# Side-chain replacements in a nanobody against FliS

The target was the flagellar export chaperone FliS from Chromobacterium.

Target sequence: MEYAAVDNYTRAHVDMRLVGASPVELVLLLTDGLLEELCRVKSHILHQRLAEKEKSVDKCLRILHGLSASLDLERQDSLAHEMDKLYMHCAWKLNDASARLVVEPLDEVIKLTSDIREGWQNAFDENR

Starting nanobody, numbered sequentially along the chain: EVQLVESGGGLVQAGGSLRLSCVASGITGNLFWAAWYRQPPGNERDWVATIVGETTLYADSVKGRFTVSRDNAKNTLYLQMNSLEPEDTATYYCWDAIRQIWGQGTLVTVSS

Here is the predicted structure of the unmutated complex.
């Protein structure tokens, strides 16, 4: 059973939560959404759009939290634990970039997120 | 069939060093997102270190003493443990986050 109230994502960026996506497909979808929003934060910093930057940062944090919460539904304690660690790491880097209006820590988060996406894609392909 | 096999555990005196290995077999890619956990005798499994791509994260209790690394050519995850303390005594487990599999564990005993 899927409960919309458990899910704190913005509605514009996660439209698969009411559809029966597999766990790997859900992670790939959310990770792609995170990458898009991280790129928006970078653009907002570079173009000094501070109000939009704050909105995009909040959305990134919500996606990261949602990734952890989504995996908990499958009793994946260790994976949820790992996602929380990555959330904390990414949140620290993202907040640092946002507070100092610099992009270097953000580029590191983008690279890490891209690596995670590649890993999940490889796992998905192995199971086909 | 995907399997993770840890090795390198043993008995070591406090202050000593030990290097653990975790060899992955039956995988098509590499250990992009992998971690070390440990279970002290009579206690729950605790997180030790994680590697994702080029990023490494460590529990506060091991930061500065332990180093996780990966050799993609050998599909092997390493944990270099320096300045070992009796509190590091545990069975150490390798975990692949993407494939959600555990190794069998390797016992590390640190004597005072």
């Amino acid at each position: 059973m899927e409960y919309a109230a458990v899910d704190n994502y913005t509605r514009a960026h996660v439209d698969m939560r009411l559809v029966g996506a597999s766990p790997v497909e859900l992670v790939l979808l959310l990770t792609d959404g995170l990458l898009e929003e991280l790129c928006r934060v970078k653009s907002h910093i570079l173009h000094q759009r501070l109000a939009e930057k704050e909105k995009s940062v909040d959305k990134c944090l919500r996606i990261l939290h949602g990734l952890s919460a989504s995996l908990d539904l499958e009793r994946q304690d260790s994976l949820a634990h790992e996602m929380d660690k990555l959330y904390m790491h990414c949140a620290w880097k993202l907040n640092d970039a946002s507070a100092r209006l610099v992009v270097e820590p953000l580029d590191e988060v983008i690279k890490l997120t891209s690596d995670i996406r590649e890993g999940w894609q490889n796992a998905f392909d192995e199971n086909r | 069939e995907v399997q993770l096999v840890e090795s390198g555990g043993g008995l070591v005196q406090a202050g000593g060093s030990l290097r653990l290995s975790c060899v992955a077999s039956g995988i098509t890619g590499n250990l992009f997102w992998a971690a070390w956990y440990r279970q002290p005798p009579g206690n729950e499994r605790d997180w030790v270190a994680t590697i994702v791509g080029e990023t490494t994260l460590y529990a506060d209790s091991v930061k500065g003493r332990f180093t996780v690394s990966r050799d993609n050519a050998k599909n092997t995850l390493y944990l270099q443990m320096n300045s070992l303390e009796p509190e590091d005594t545990a069975t150490y487990y390798c975990w692949d986050a993407i494939r959600q599999i555990w190794g069998q564990g390797t016992l590390v005993t640190v004597s005072s």

All structures and changes in binding described here were predicted, not measured.

## The CDR loops against the target helices

Trial 1 put V52A and T55V into the starting nanobody, which served as the first template, and the binder was predicted to bind less avidly. In CDR2, Val52 had rested against target Leu86, Leu112 and Ile116, and Thr55 against Leu112. The variant could not be placed reliably on the target. Alanine may have left that hydrophobic patch poorly covered, while valine removed a hydroxyl at 55, but the two effects could not be separated.

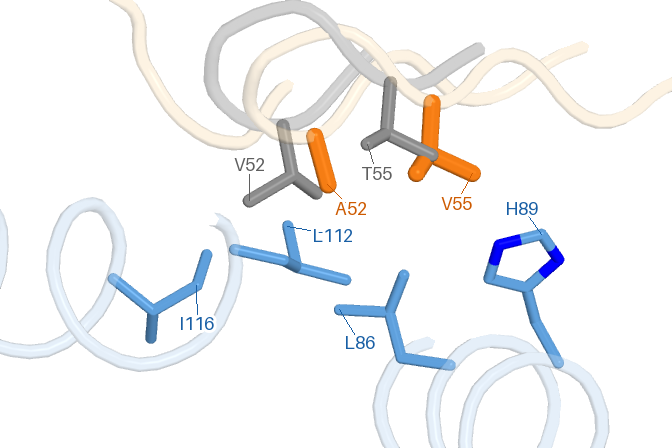
V52A and T55V near target Leu86, Leu112 and Ile116, with old side chains in gray, new ones in orange and target residues in blue. Only one of the repeated predictions is pictured each time, with dashes for its possible hydrogen bonds; some don't hold up in repeat predictions, and the text doesn't count them.

Trial 2 combined F32Y and I98V, and the computed call was no real difference, so the template stayed. Binder Tyr32 kept target Glu118 and Gly119 but lost Asp115, while the shorter Val98 kept Ala123 but lost Gly119. In CDR2, Glu54 gained a salt bridge to target Lys111, Thr55 gained a hydrogen bond to Asp115, and Val52 left Leu86. Gains and losses may have roughly cancelled.

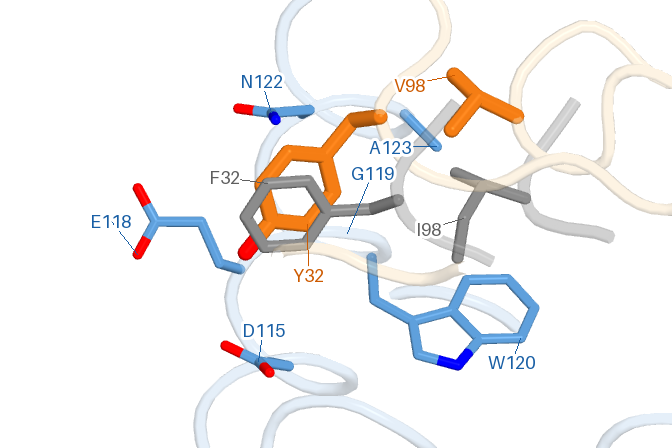
F32Y and I98V beside target Asp115, Glu118, Gly119 and Ala123.

Introduced alone in trial 3, I98Y impaired predicted binding. Ile98 in CDR3 had lain over target Gly119 and Ala123, small residues that let a side chain approach the helix closely. No dependable complex emerged for the tyrosine variant, so there were no new contacts to explain the loss.

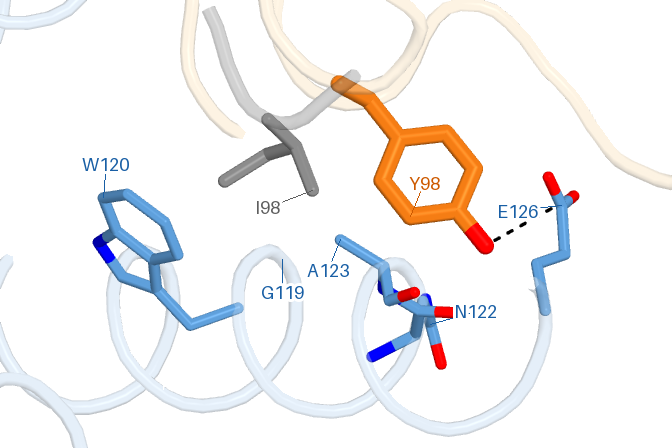
I98Y with target Gly119, Asn122, Ala123 and Glu126.

The bottom line on F32D, trial 4, was poorer predicted binding. Phe32 in CDR1 had covered target Asp115, Glu118 and Gly119. The variant's position was uncertain, but aspartate would have given up the ring's broad surface and brought a negative charge toward an already acidic patch.

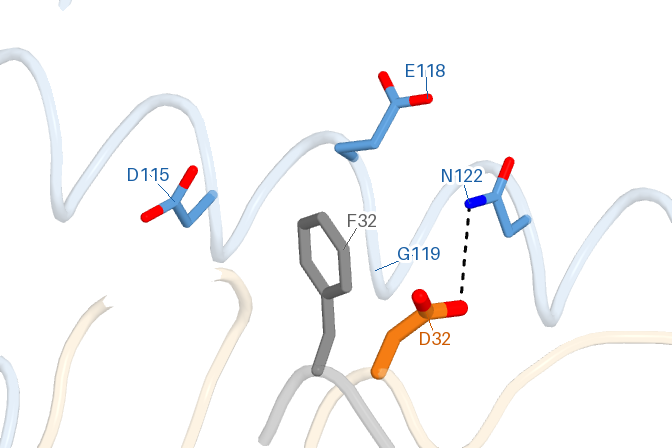
F32D with target Asp115, Glu118 and Gly119.

Trial 5 assessed W33F with I98L, and modelled binding was far weaker than the template's. Binder Trp33 had sat among target Leu79, Glu82, Met83, Leu86 and Trp120, a largely hydrophobic cluster, with Ile98 on Gly119 and Ala123. No trustworthy arrangement was found afterward. Phenylalanine is smaller than tryptophan and cannot donate a hydrogen bond, which made it a plausible cause, though leucine's different branching could also have contributed.

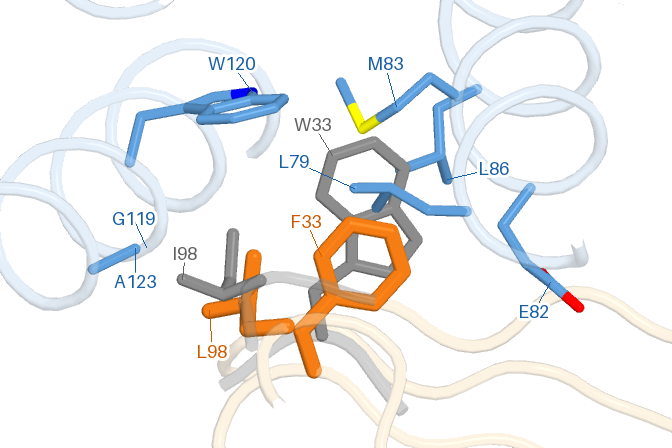
W33F and I98L among target Leu79, Glu82, Met83, Leu86, Trp120 and Ala123.

With W95V in trial 6, the binder was expected to hold the target less tightly. Trp95, at the base of CDR3, had leaned on target Ser78. The variant had no well-defined binding mode. Valine was probably too short to span that gap, and may also have supported the loop less well.

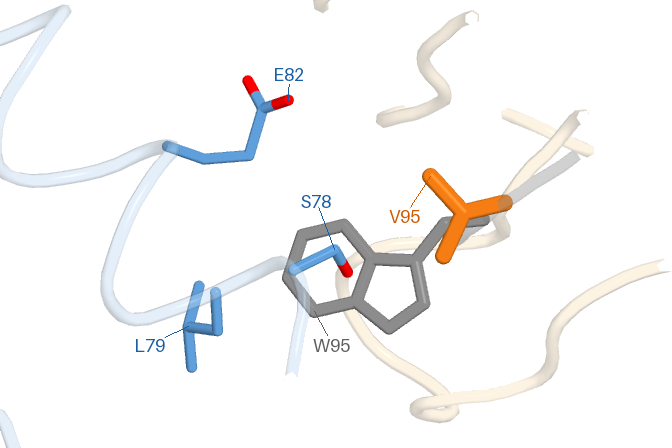
W95V near target Ser78, Leu79 and Glu82.

## CDR2 and residue 98 along the target's last helix

Trial 7 paired T55S with I98Y, and the predicted call was better. Binder Ser55 kept threonine's contact with target Leu112 and added backbone and side-chain hydrogen bonds with Asp115. Binder Tyr98 lay against Asn122, Ala123 and Glu126, hydrogen bonding to the last. In CDR2, Glu54 also formed a salt bridge with target Lys111 and Leu57 reached Leu112, although Val52 lost Leu86.

Since I98Y alone had been unfavorable, serine made the difference in the presence of tyrosine. Dropping threonine's methyl group may have let CDR2 settle against the helix, but T55S was not tried by itself. The double variant became the template.

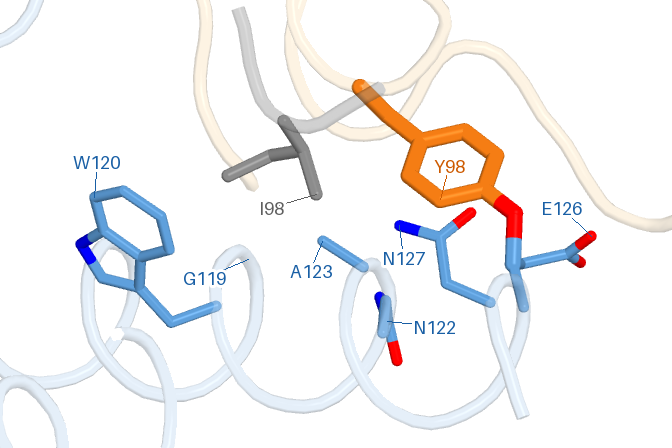
I98Y alongside target Asn122, Ala123 and Glu126.

When V52T and S55N were introduced in trial 8, they severely impaired computed binding. In the new template, binder Val52 had touched target Asp115, and Ser55 had hydrogen bonded to it while resting on Leu112. The variant gave no convincing complex. Asparagine can form hydrogen bonds too, but its extra length may have spoiled their geometry, and threonine made position 52 more polar at the same time.

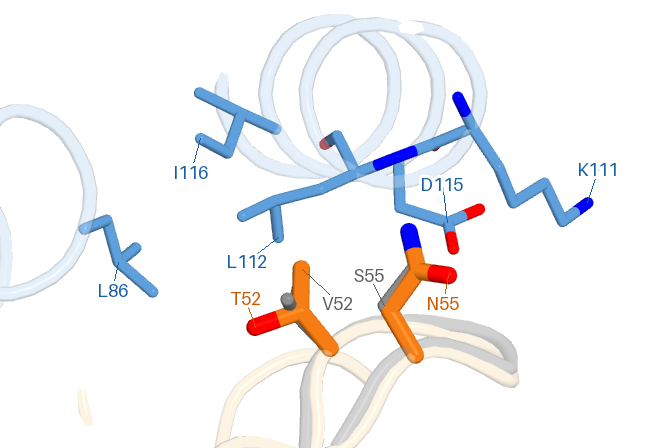
V52T and S55N, laid onto the earlier design's pose, near target Leu112, Asp115 and Ile116.

For S55R in trial 9, the upshot was much poorer predicted binding. Arginine might have seemed a natural partner for target Asp115, yet the variant could not be positioned with confidence. The spot that serine had occupied against Leu112 and Asp115 was probably too tight, and target Lys111 may have repelled the added charge.

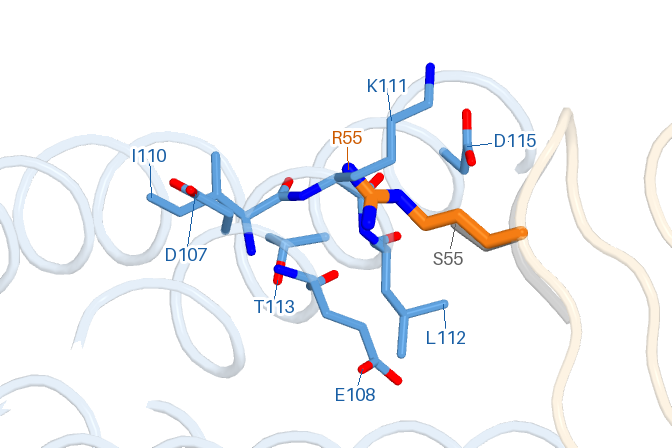
S55R, superimposed on the earlier design's pose, with target Glu108, Lys111, Leu112 and Asp115.

Trial 10 examined E54Y with S55P, whose modelled binding fell far below the template's. Binder Glu54 had paired with target Lys111, and both 54 and 55 had made backbone hydrogen bonds with Asp115. The new contacts could not be established. Tyrosine removed the charge, while proline lacks both a hydroxyl and a backbone NH and restricts loop shape, so either could have disrupted this network.

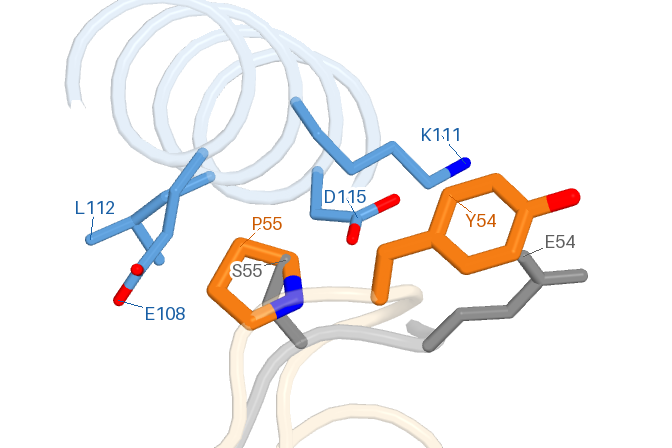
E54Y and S55P, laid onto the earlier design's pose, beside target Lys111, Leu112 and Asp115.

## Around target Leu79, Leu86 and Trp120

With A34M and L57I in trial 11, the binder was predicted to bind more avidly. Position 34 in CDR1 made no consistent target contact before or after. Ile57 in CDR2 kept target Leu86 and His89 but gave up Leu112. Farther away, binder Tyr98 exchanged Glu126 for contact with Gly119 and hydrogen bonds to Asn122 and the Gly119 backbone, and binder Gln100 lost Leu79.

The local contacts did not explain the gain. An indirect adjustment of the loops was possible, and neither replacement could be credited alone. Both went into the template.

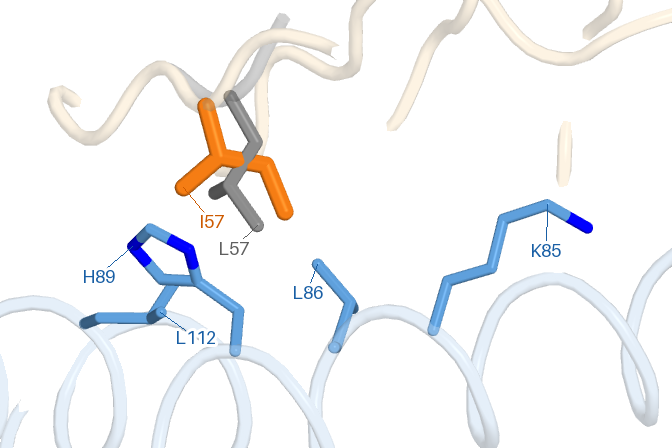
L57I with target Lys85, Leu86, His89 and Leu112.

Trial 12 was A97F, and the computed call was far better. Ala97 in CDR3 had only grazed target Leu79, whereas phenylalanine pressed against both Leu79 and Trp120. Binder Trp33 also gained contacts with Ile116 and Trp120 and a hydrogen bond to Glu82. The ring seemed to fill a vacant hydrophobic space and help seat Trp33. Phe97 was carried forward.

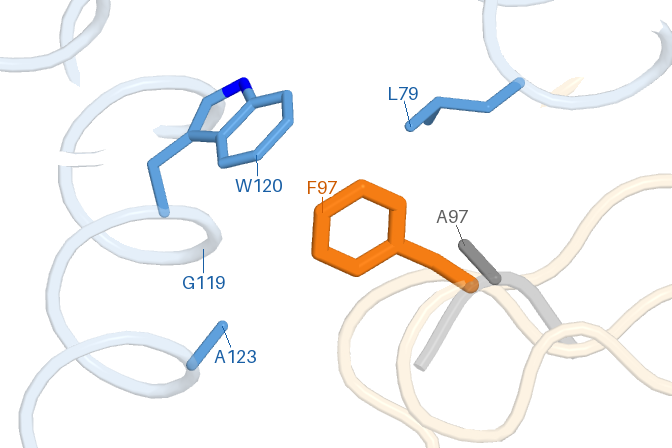
A97F with target Leu79, Gly119, Trp120 and Ala123.

Introduced together in trial 13, E54Y and F97M sharply weakened predicted binding. Binder Tyr54 merely brushed target Lys111 and Asp115, without glutamate's salt bridge or backbone hydrogen bond. Met97 still met target Trp120 but no longer Leu79, perhaps because a flexible chain filled the space less fully than a ring. With both sites losing contacts, the blame could not be assigned to just one.

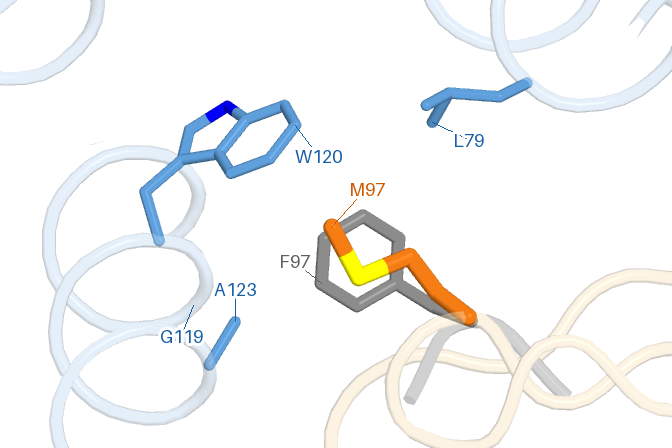
F97M beside target Leu79 and Trp120.

## The helix face around Gly119 and the polar contacts

The bottom line on F32I with G53N, trial 14, was much poorer expected binding. Binder Phe32 had covered target Glu118 and Gly119, whereas Ile32 touched Asn122 instead. Binder Gly53 had scarcely reached Asp115, while Asn53 lay against it and hydrogen bonded to Asp115 and Glu118. The added bonds evidently did not compensate, perhaps for the missing flat ring or for the backbone freedom that glycine had allowed.

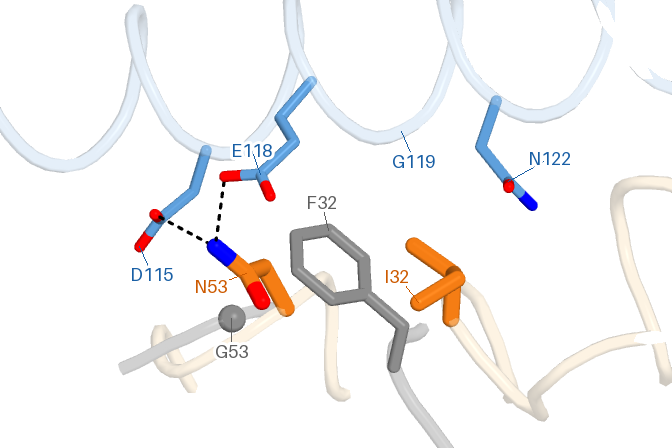
F32I and G53N near target Asp115, Glu118, Gly119 and Asn122.

Trial 15 assessed the reversion Y98I, and its computed binding was weaker than the template's. Isoleucine retained only target Ala123, losing tyrosine's packing and hydrogen bonds at Gly119 and Asn122, although binder Phe97 picked up Met83. Tyrosine was thus preferred here, the opposite of trial 3. Its value apparently depended on how the other replacements positioned it.

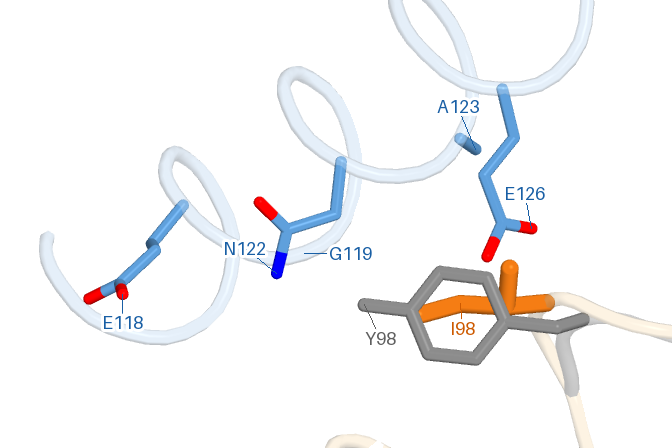
Y98I with target Gly119, Asn122 and Ala123.

With W95D and Y98W in trial 16, the binder was predicted to bind far less avidly. Binder Trp95 had hydrogen bonded to target Ser78 and lain against Ser78, Leu79 and Glu82. Aspartate instead put a negative charge close to Glu82. Binder Trp98 covered Gly119, Trp120 and Ala123 but lacked tyrosine's hydrogen bonds.

Elsewhere in the binder, Trp33 lost its bond to target Glu82 and Thr50 its packing against Glu82 and Leu86, while Phe97 gained Glu82 and Met83. Charge repulsion was a likely contributor, though it was not isolated.

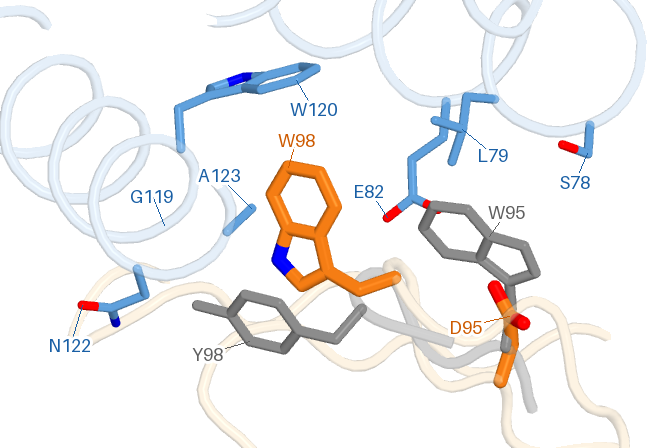
W95D and Y98W among target Ser78, Leu79, Glu82, Gly119, Trp120 and Asn122.

When introduced in trial 17, E54Q had essentially no effect on modelled binding, and the template kept glutamate. Binder Gln54 lost the salt bridge and packing with target Lys111 but preserved the backbone hydrogen bond with Asp115, and binder Gln100 regained Leu79. The salt bridge therefore looked dispensable, which suggested that lost charge alone had not caused the declines in trials 10 and 13.

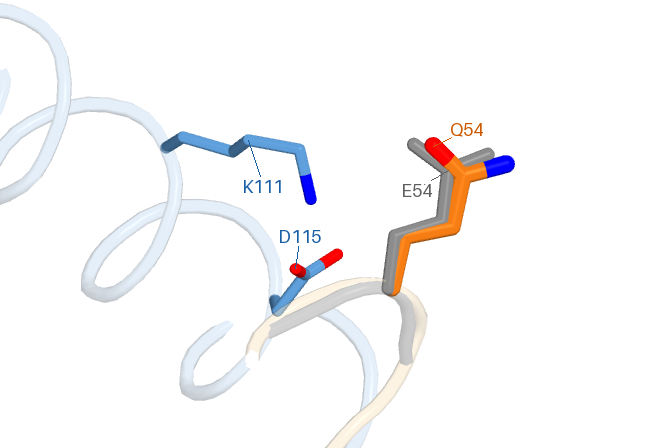
E54Q beside target Lys111 and Asp115.

For T50N with S55N in trial 18, the verdict was much poorer predicted binding. Binder Thr50 had hydrogen bonded to target Glu82 and touched Leu86, much as Ser55 had engaged Asp115 and Leu112. No reliable placement was obtained. Both replacements exchanged a short hydroxyl side chain for a longer amide, probably a poor fit. S55N had also featured in trial 8, but again with a partner, so its own effect remained uncertain.

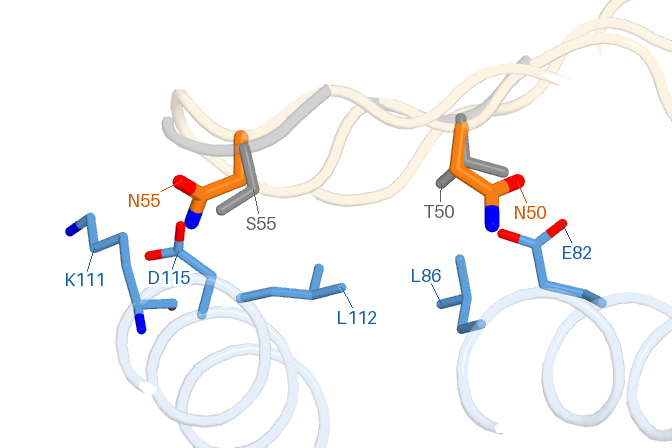
T50N and S55N, laid onto the earlier design's pose, near target Glu82, Leu86, Leu112 and Asp115.

## The interface as a whole

The best design was the template from trial 12, carrying A34M, T55S, L57I, A97F and I98Y. It was predicted to bind far better than the starting nanobody, with a confidently modelled interface.

Final sequence: EVQLVESGGGLVQAGGSLRLSCVASGITGNLFWMAWYRQPPGNERDWVATIVGESTIYADSVKGRFTVSRDNAKNTLYLQMNSLEPEDTATYYCWDFYRQIWGQGTLVTVSS

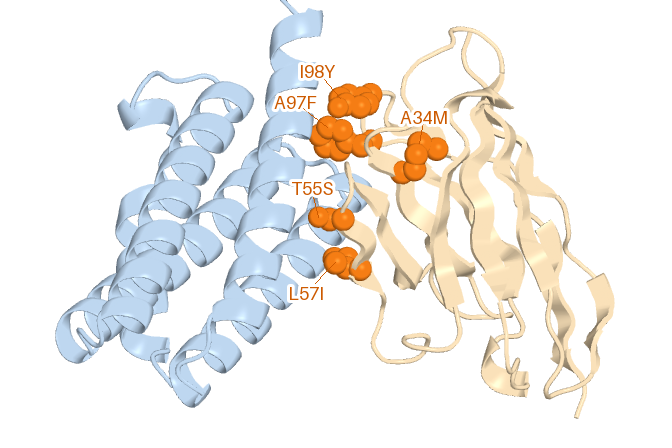
The final complex, with the target in pale blue, the binder in pale orange and side chains that differ from the start as orange spheres.

The predictions favored an aromatic center on the binder: Trp33 against target Met83, Leu86, Ile116 and Trp120, Phe97 against Leu79 and Trp120, and Trp95 against Ser78 and Leu79. Binder Phe32 and Tyr98 covered the helix around Gly119, with tyrosine helping only alongside other replacements. Aliphatic Val52 and Ile57 flanked the center, meeting target Ile116 and Leu86 respectively.

They also favored neutral hydrogen-bond donors facing the target's acids. Binder Trp33, Tyr37 and Thr50 served Glu82, while a small Ser55 and the CDR2 backbone served Asp115. Position 54 accepted either glutamate or glutamine.

The designs that fared worse in the predictions put aspartate near those acids at binder position 32 or 95, or a longer side chain or proline at 55, or had smaller or nonaromatic residues in place of the rings at 32, 33, 95 and 97. Many of these came from paired replacements, so the most direct warnings were against F32D, W95V, S55R and, once the other final residues were in place, Y98I.